# Minibinder designs against a probable molybdenum cofactor guanylyltransferase

Target, a probable molybdenum cofactor guanylyltransferase from Mycobacteroides: MDQLAAVVLTGGESRRMGRDKAAIRWGGQTLTQRIVQTVGSRCSPVIVVRAPFQDIADVDAVIIADREPGQGPLVALGQGLRAVAEVGAGRAFVCAVDMPLIHAALIEELATGTGRIVLATADGRDHYLAAVYDVGLCDTIDELTAAGERRLGSLVEHVGAQRISISDPNWVVNVNTEAELNALPPLP

Starting binder: MTKEELARELKEYLREKGVEEVPRMYAEWRYPDAPDLSIEEIVEREPDDALDEFRRKVMEQAEELARR

Backbone model:
Amino acid sequence: MDQLAAVVLTGGESRRMGRDKAAIRWGGQTLTQRIVQTVGSRCSPVIVVRAPFQDIADVDAVIIADREPGQGPLVALGQGLRAVAEVGAGRAFVCAVDMPLIHAALIEELATGTGRIVLATADGRDHYLAAVYDVGLCDTIDELTAAGERRLGSLVEHVGAQRISISDPNWVVNVNTEAELNALPPLP
Amino acid sequence: MTKEELARELKEYLREKGVEEVPRMYAEWRYPDAPDLSIEEIVEREPDDALDEFRRKVMEQAEELARR
């Protein structure tokens, strides 16, 4: 089975739950702890890119600080991919913390792809933060952000992507509030 | 340490490190509806039992930026 790294982006624009979405608890774990545990079952190493001031504790991951906060997920992704490149991995599964139903089977489905970007599609939507990225794209990201681009979609438009229709759309359901989270069945 | 003393300490520390943007970054992160708060105003809003943690977060962010 091919070695695949992971990048978990814990910074986000949504602040609906108050202070820090990454620290919201579900089933006795923070969302970050849960996501790192799940992706770590299939990926090694796991890199967490945290926003400034976030405390990320008790995770089996290498934690790096976003050095350009407030510049959006494309800039954060570039930093995560560079950290993966520094440890010698060639590809990384990339996700955010707001998909609590993410599953190792999703990662397996995406790992079968060979494109420089392999992204999940579900219900007619592309999921740029449920995707496998070639780590060499950090240079391309630097070029795009120097030119003023900030959207993950801009990277996909520039490079192209292999799209995989995933087996279970529930894996990529976003949860933005504690009420939405508590409405989900607990996972083992 | 009083809130006034903490604000003064952090203000001097940030000025010395050349990273006076840190309070704005914290306000944007913690108080997104009021991102222009001064460090004095932030300290007044922070709960008393969170002041040590607040101090730590600000100083750590300052050190991270100063290493750039």
């Amino acid at each position: 089975m091919d070695q695949l790294a992971a990048v978990v982006l814990t910074g986000g624009e949504s602040r609906r739950m108050g202070r820090d979405k990454a620290a919201i608890r579900w089933g006795g774990q923070t969302l970050t702890q849960r996501i790192v545990q799940t992706v770590g079952s299939r990926c090694s190493p796991v890199i967490v890119v945290r926003a400034p001031f976030q405390d990320i504790a008790d995770v089996d991951a290498v934690i790096i600080a976003d050095r350009e906060p407030g510049q959006g997920p494309l800039v954060a992704l570039g930093q995560g991919l560079r950290a993966v490149a520094e440890v010698g991995a060639g590809r990384a599964f990339v996700c955010a913390v707001d998909m609590p139903l993410i599953h190792a089977a999703l990662i397996e489905e995406l790992a079968t792809g060979t494109g420089r970007i392999v992204l999940a599609t579900a219900d007619g939507r592309d999921h740029y933060l449920a995707a496998v990225y070639d780590v060499g794209l950090c240079d391309t990201i630097d070029e795009l952000t120097a030119a003023g681009e900030r959207r993950l979609g801009s990277l996909v438009e520039h490079v192209g992507a292999q799209r995989i229709s995933i087996s279970d759309p529930n894996w990529v359901v976003n949860v933005n509030t504690e009420a939405e989270l508590n409405a989900l069945p607990p996972l083992p | 340490m009083t809130k006034e003393e903490l604000a003064r300490e952090l203000k001097e520390y940030l000025r010395e490190k050349g990273v006076e943007e840190v309070p704005r970054m914290y306000a944007e992160w913690r108080y997104p509806d009021a991102p222009d708060l001064s460090i004095e105003e932030i300290v007044e809003r922070e709960p008393d039992d969170a002041l040590d943690e607040f101090r730590r977060k600000v100083m750590e962010q300052a050190e991270e930026l100063a290493r750039r």

All structures and outcomes described here are model predictions rather than experimental measurements.

## Design 1: W29Y

W29Y weakened predicted binding relative to the starting binder, the initial parent sequence. W29, in binder helix 2, had rested against target D20, F53 and Q54. Tyrosine is also aromatic, but its smaller ring may have covered that surface less well. The variant could not be placed reliably on the target, and the substitution was dropped.

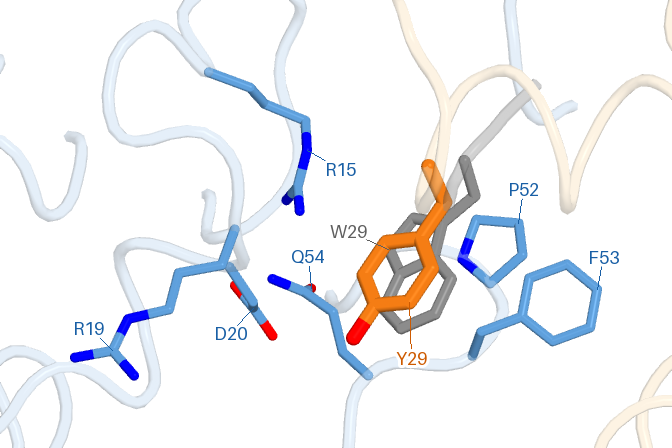
W29Y near target D20, F53 and Q54, with the old side chain in gray, the new one in orange and target residues in blue. In every panel, a dashed line is a polar contact in that particular model; some don't hold up in repeat predictions, and the text doesn't count them.

## Design 2: M25S/E64D

Predicted affinity was lower with M25S/E64D, so the parent sequence stayed. M25, in binder helix 2, had lain against target P52 and F53, while E64 in helix 4 formed a salt bridge with target R50. Serine offers little nonpolar surface, and aspartate keeps the charge with a shorter reach. Either could have mattered, and the model found no dependable binding position.

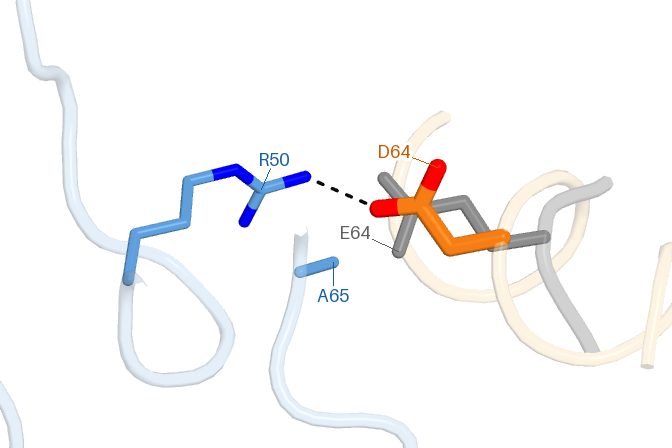
E64D with target R50 and A65.

## Design 3: Y26F/W29V

Y26F/W29V gave weaker predicted binding and was set aside. Both original residues, in binder helix 2, had touched target F53. Phenylalanine removed only a hydroxyl, whereas valine replaced a broad ring with a short, branched group. Valine was the larger chemical change, but the variant's placement was uncertain and this pair could not separate the effects.

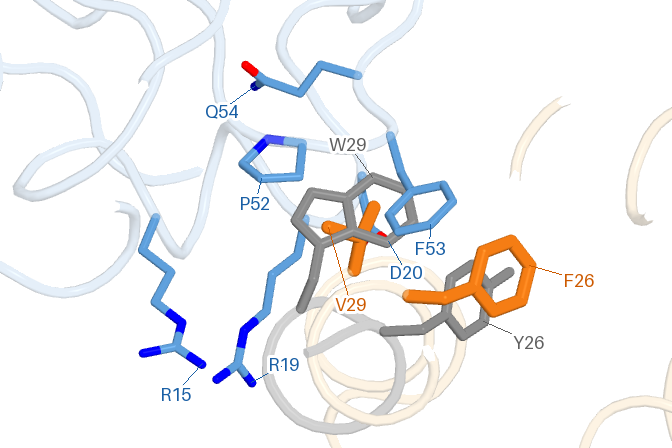
W29V and Y26F with target residues including D20, P52, F53 and Q54.

## Design 4: Y26A

With Y26A, predicted affinity fell below that of the parent sequence, which was retained. Alanine removed the binder ring that had leaned against target F53, and no reliable complex emerged. This single substitution suggested that position 26 needed more than a methyl group, either to cover F53 or to support the binder's own fold.

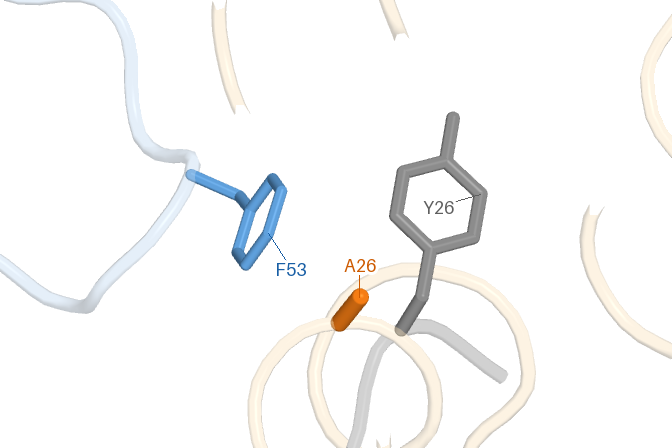
Y26A beside target F53.

## Design 5: W29V/E64D

The W29V/E64D design had weaker predicted binding and was not kept. It shortened both the binder side chain lying across target D20, F53 and Q54 and the one paired with target R50. Each substitution had already appeared in a weaker pair, but neither had been tested alone. With the binding position again unresolved, their individual costs remained unknown.

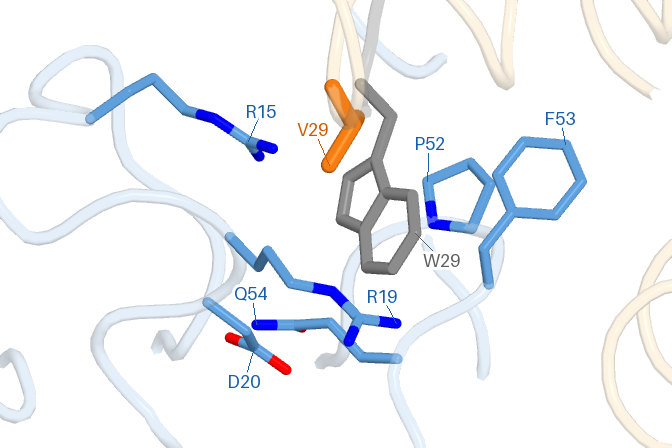
W29V, laid onto the earlier design's pose, near target D20, F53 and Q54.

## Design 6: Y26F

Y26F left predicted affinity about the same, and the parent sequence was kept. The binder's phenylalanine met target F53 just as tyrosine had. Taken with Y26A, this implied that the ring was useful and the hydroxyl dispensable. It also made W29V the likelier source of the decline in design 3.

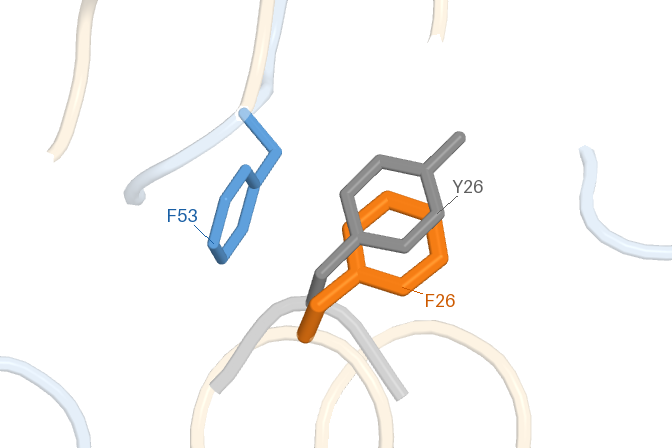
Y26F beside target F53.

## Design 7: R30I/Q61D

Predicted binding weakened with R30I/Q61D, and neither substitution was carried forward. R30, in binder helix 2, had made no consistent target contact, while Q61 in helix 4 had sat against target P52 and F53. A short, charged aspartate may have suited those nonpolar rings poorly, although isoleucine could also have disturbed the binder. The model gave no trustworthy arrangement to distinguish these explanations.

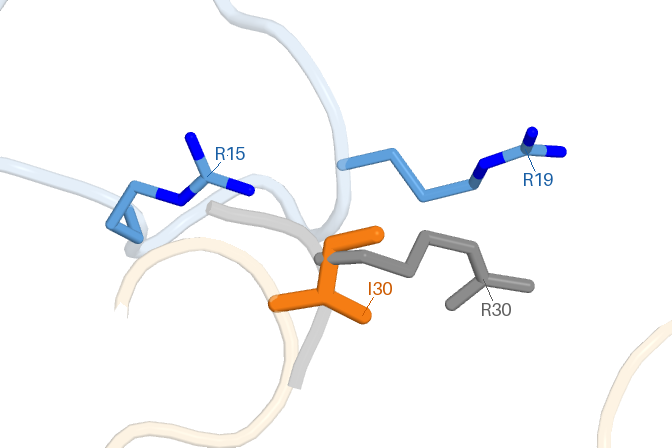
R30I, laid onto the earlier design's pose, with target R15 and R19.

## Design 8: R56N/R68K

R56N/R68K lowered predicted affinity and was discarded. R56, in binder helix 4, had formed a salt bridge with target D55, which neutral asparagine could not preserve. The binder's terminal R68 had touched target R67 and hydrogen-bonded to its backbone, despite their like charges. Lysine kept that charge but lacked arginine's broad hydrogen-bonding group. Either change might have contributed, and the variant had no well-defined placement.

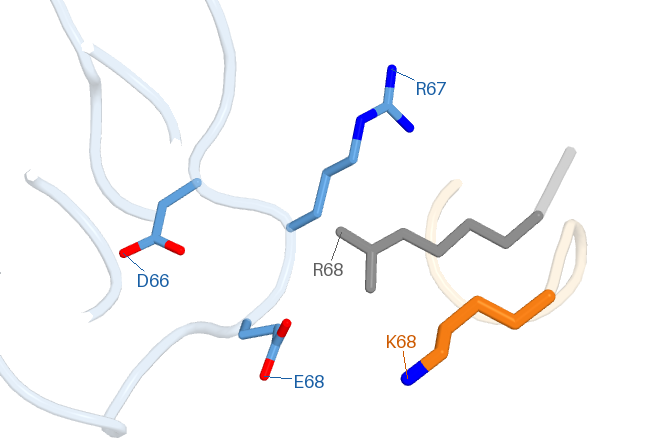
R68K near target D66, R67 and E68.

## Design 9: W29V/I42L

For W29V/I42L, predicted binding was weaker, leaving the parent sequence in place. I42, in binder helix 3, had no persistent target contact, whereas valine at 29 removed the ring that met target D20, F53 and Q54. The complex could not be modelled with confidence. All the W29V pairs had fared poorly, which pointed toward the missing tryptophan without excluding an effect of I42L.

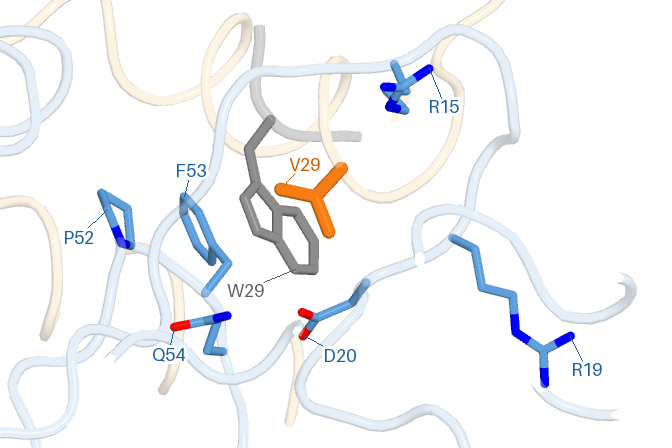
W29V with target residues including D20, F53 and Q54.

## Design 10: E28K/Q61E

E28K/Q61E raised predicted affinity and became the parent sequence. Binder E61 kept glutamine's contacts with target P52 and F53 and added a salt bridge to R50, on a target strand. Glutamate has glutamine's length, so it plausibly supplied a complementary charge while preserving the fit, something the shorter aspartate of design 7 may not have managed. Position 28, in binder helix 2, had no stable target contact before or after, though an indirect contribution from lysine remained possible.

The binder also shifted. Its M25 reached target P69, and its L65 met target R67 through packing and a hydrogen bond from the binder backbone. Binder R56 lost its salt bridge to target D55, binder E53 moved away from that same negative charge, and binder K57 lost its hydrogen bond to the target F53 backbone.

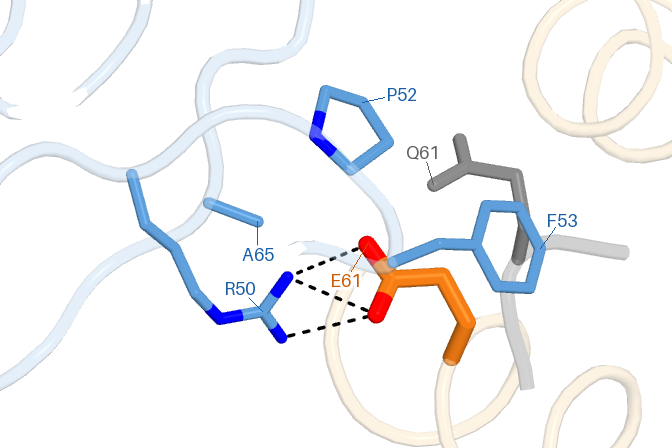
Q61E with target R50, P52, F53 and A65.

## Design 11: E64N/L65F

Predicted binding was stronger with E64N/L65F, and both helix 4 substitutions were carried forward. In the shifted parent, binder E64 had only grazed target R50, I63, I64 and A65, so its charge probably contributed little. N64 formed a hydrogen bond to target R67 through its own backbone.

Binder F65 retained leucine's packing and backbone hydrogen bond with target R67 and extended to target P52 and A65, while binder E61 lost contact with P52. The larger ring may have filled this patch better, but the gain belonged to the pair.

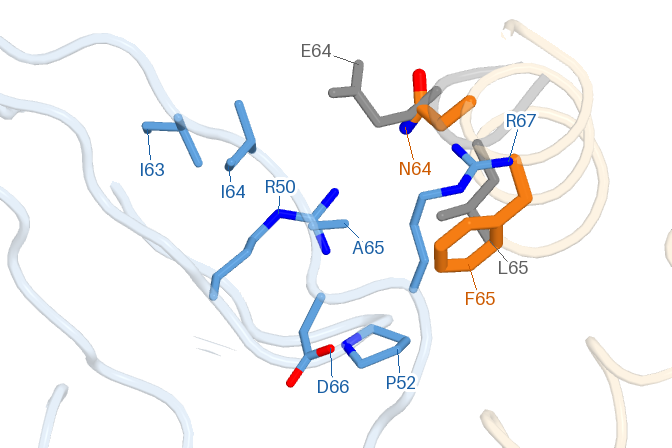
L65F and E64N with target residues including P52, I64, A65 and R67.

## Design 12: R68W

R68W made predicted affinity much higher, and this design became the parent sequence. By this stage, the binder's terminal arginine had no lasting target contact. Tryptophan settled against V62 and I64 in a target strand and A83 and E86 in a target helix. Its broad ring appeared well suited to this largely nonpolar patch and probably anchored the binder's end.

The pose shifted again. Target R67 gained a hydrogen bond from the backbone of binder G18 and a salt bridge with binder E21, and binder N64 hydrogen-bonded to the target I63 backbone. The single substitution thus seemed to help well beyond its own contacts.

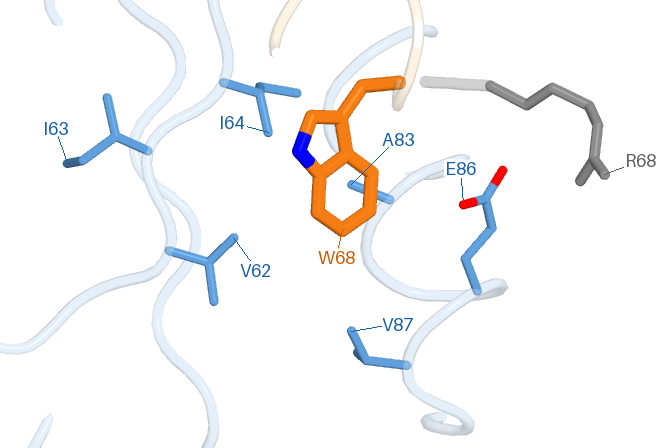
R68W, with the old binder laid onto the new pose, among target V62, I64, A83 and E86.

## Design 13: R67K/W68K

Predicted binding was far weaker with R67K/W68K, which was rejected. Binder R67, at the end of helix 4, had formed a salt bridge with target E86, and W68 had covered the neighboring patch. Neither lysine held a consistent target contact, so keeping a positive charge at 67 did not preserve the bridge in this pair.

The links from binder G18 and E21 to target R67 also disappeared, as did the bond from binder N64 to the target I63 backbone. Binder W29 gained contact with target Q54, apparently little compensation. The losses largely reversed design 12's gains, consistent with a missing anchor, though R67K may have added to the cost.

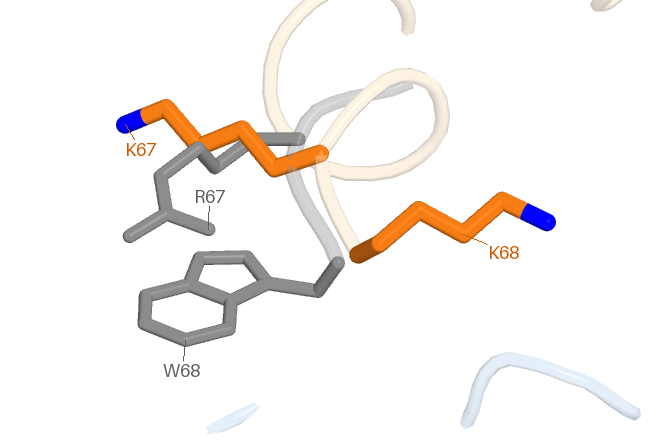
W68K and R67K, with the old binder laid onto the new pose and no target residue close enough to be drawn.

## Design 14: E21Y/W29L

E21Y/W29L sharply lowered predicted affinity, and the parent sequence stood. In binder helix 2, E21 had paired with target R67, while W29 touched target F53 and hydrogen-bonded to its backbone. Tyrosine lacked the negative charge, and leucine lacked both the aromatic ring and a side-chain hydrogen-bond donor. No credible binding position was found, and the decline could have come from either substitution or both.

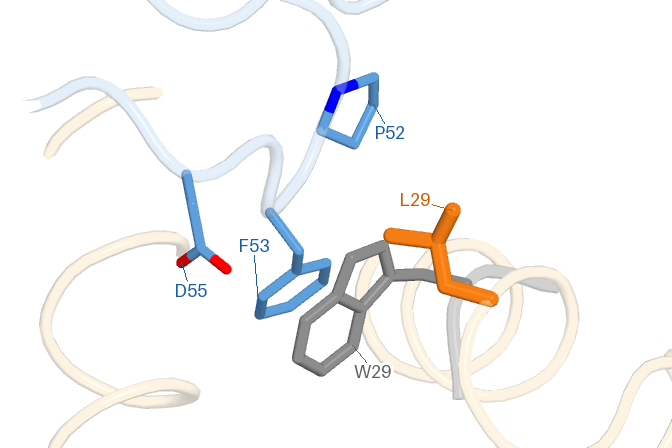
W29L, laid onto the earlier design's pose, near target P52, F53 and D55.

## Design 15: E21M/N64S

The E21M/N64S design showed much weaker predicted binding and was not adopted. Binder M21 only brushed target R67, where glutamate had formed a salt bridge. Binder N64 had touched target I64 and hydrogen-bonded to the backbones of I63 and A65, but serine made only marginal contact, perhaps because it was too short. Hydrogen bonds from binder G18 to target R67 and from binder W29 to the target F53 backbone were lost too, suggesting that the pair loosened the wider interface.

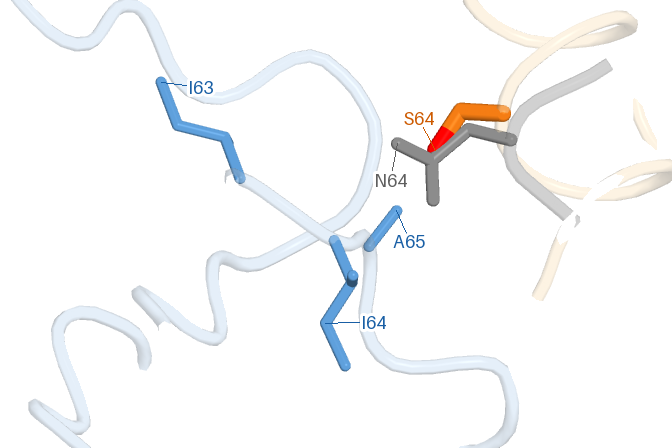
N64S beside target I63, I64 and A65.

## Design 16: N64E/F65E

With N64E/F65E, predicted affinity dropped steeply, so the parent sequence remained. Glutamate at binder position 64 could not donate side-chain hydrogen bonds to the target backbone as asparagine could. At 65, it replaced the ring lying against target P52, A65 and R67 with a charged group. The nearby target arginines evidently did not make extra acidity sufficient, although the uncertain placement left the cause open.

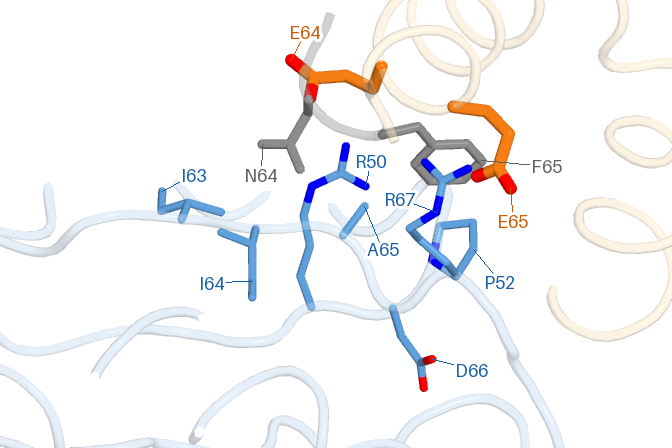
F65E and N64E with target residues including R50, P52, I63, A65 and R67.

## Design 17: W68L

W68L resulted in far weaker predicted binding and was not retained. The binder's leucine still touched target I64 but no longer reached V62, A83 or E86. Hydrogen bonds from binder G18 to target R67, W29 to the target F53 backbone and N64 to the target I63 backbone also vanished. This isolated change suggested that hydrophobicity alone was insufficient: the site seemed to need a side chain broad enough to span strand and helix.

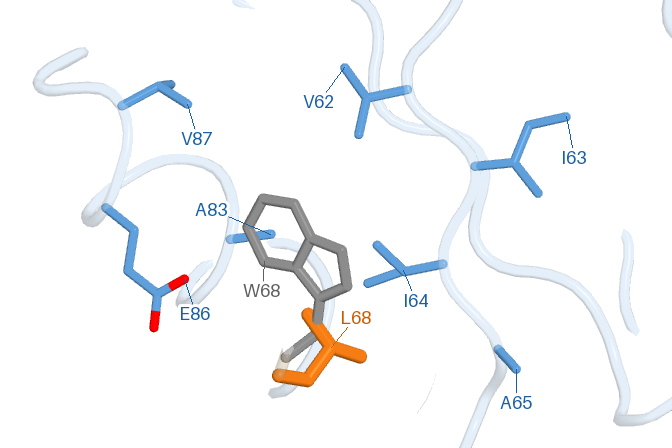
W68L with target residues including V62, I64, A83 and E86.

## The final binder and what the target favors

Design 12 was the best overall. It carried E28K/Q61E/E64N/L65F/R68W, with a confidently modelled interface and much higher predicted affinity than the starting binder.

Final binder: MTKEELARELKEYLREKGVEEVPRMYAKWRYPDAPDLSIEEIVEREPDDALDEFRRKVMEEAENFARW

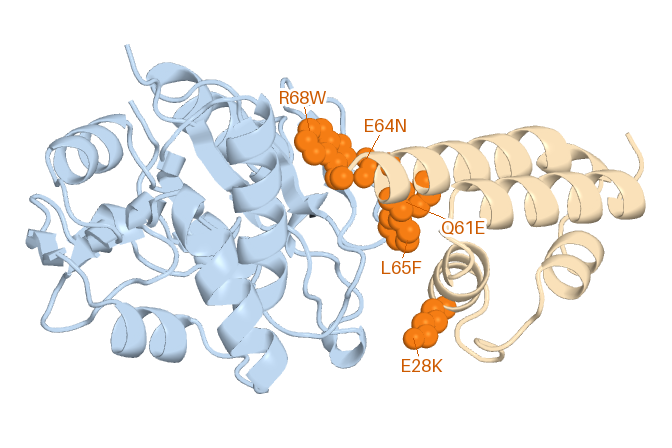
The whole final complex, with the target in pale blue, the binder in pale orange and side chains that differ from the start as orange spheres.

The predictions favored a large aromatic side chain at binder position 68, spanning target V62, I64, A83 and E86. Tryptophan there had the clearest support from single substitutions. They also favored enclosing the target's P52 and F53 loop with binder V22, M25, Y26, W29, K57, E61 and F65. Tyrosine and phenylalanine served about equally at 26, while every design that replaced W29 had weaker predicted binding.

Around these contacts, the favored binder placed E61 against target R50, E21 against target R67, and its own R67 against target E86. N64 supplied a neutral amide for the target backbone at I63 and A65. Support for these polar residues, and for F65, came from paired substitutions and modelled contacts, so their individual importance was less certain.

The predictions argued against shrinking the rings at binder positions 26, 29 and 68. More tentatively, they disfavored removing the acid at 21, shortening the side chains at 25, 61 or 64, and introducing charge in place of F65 or W68.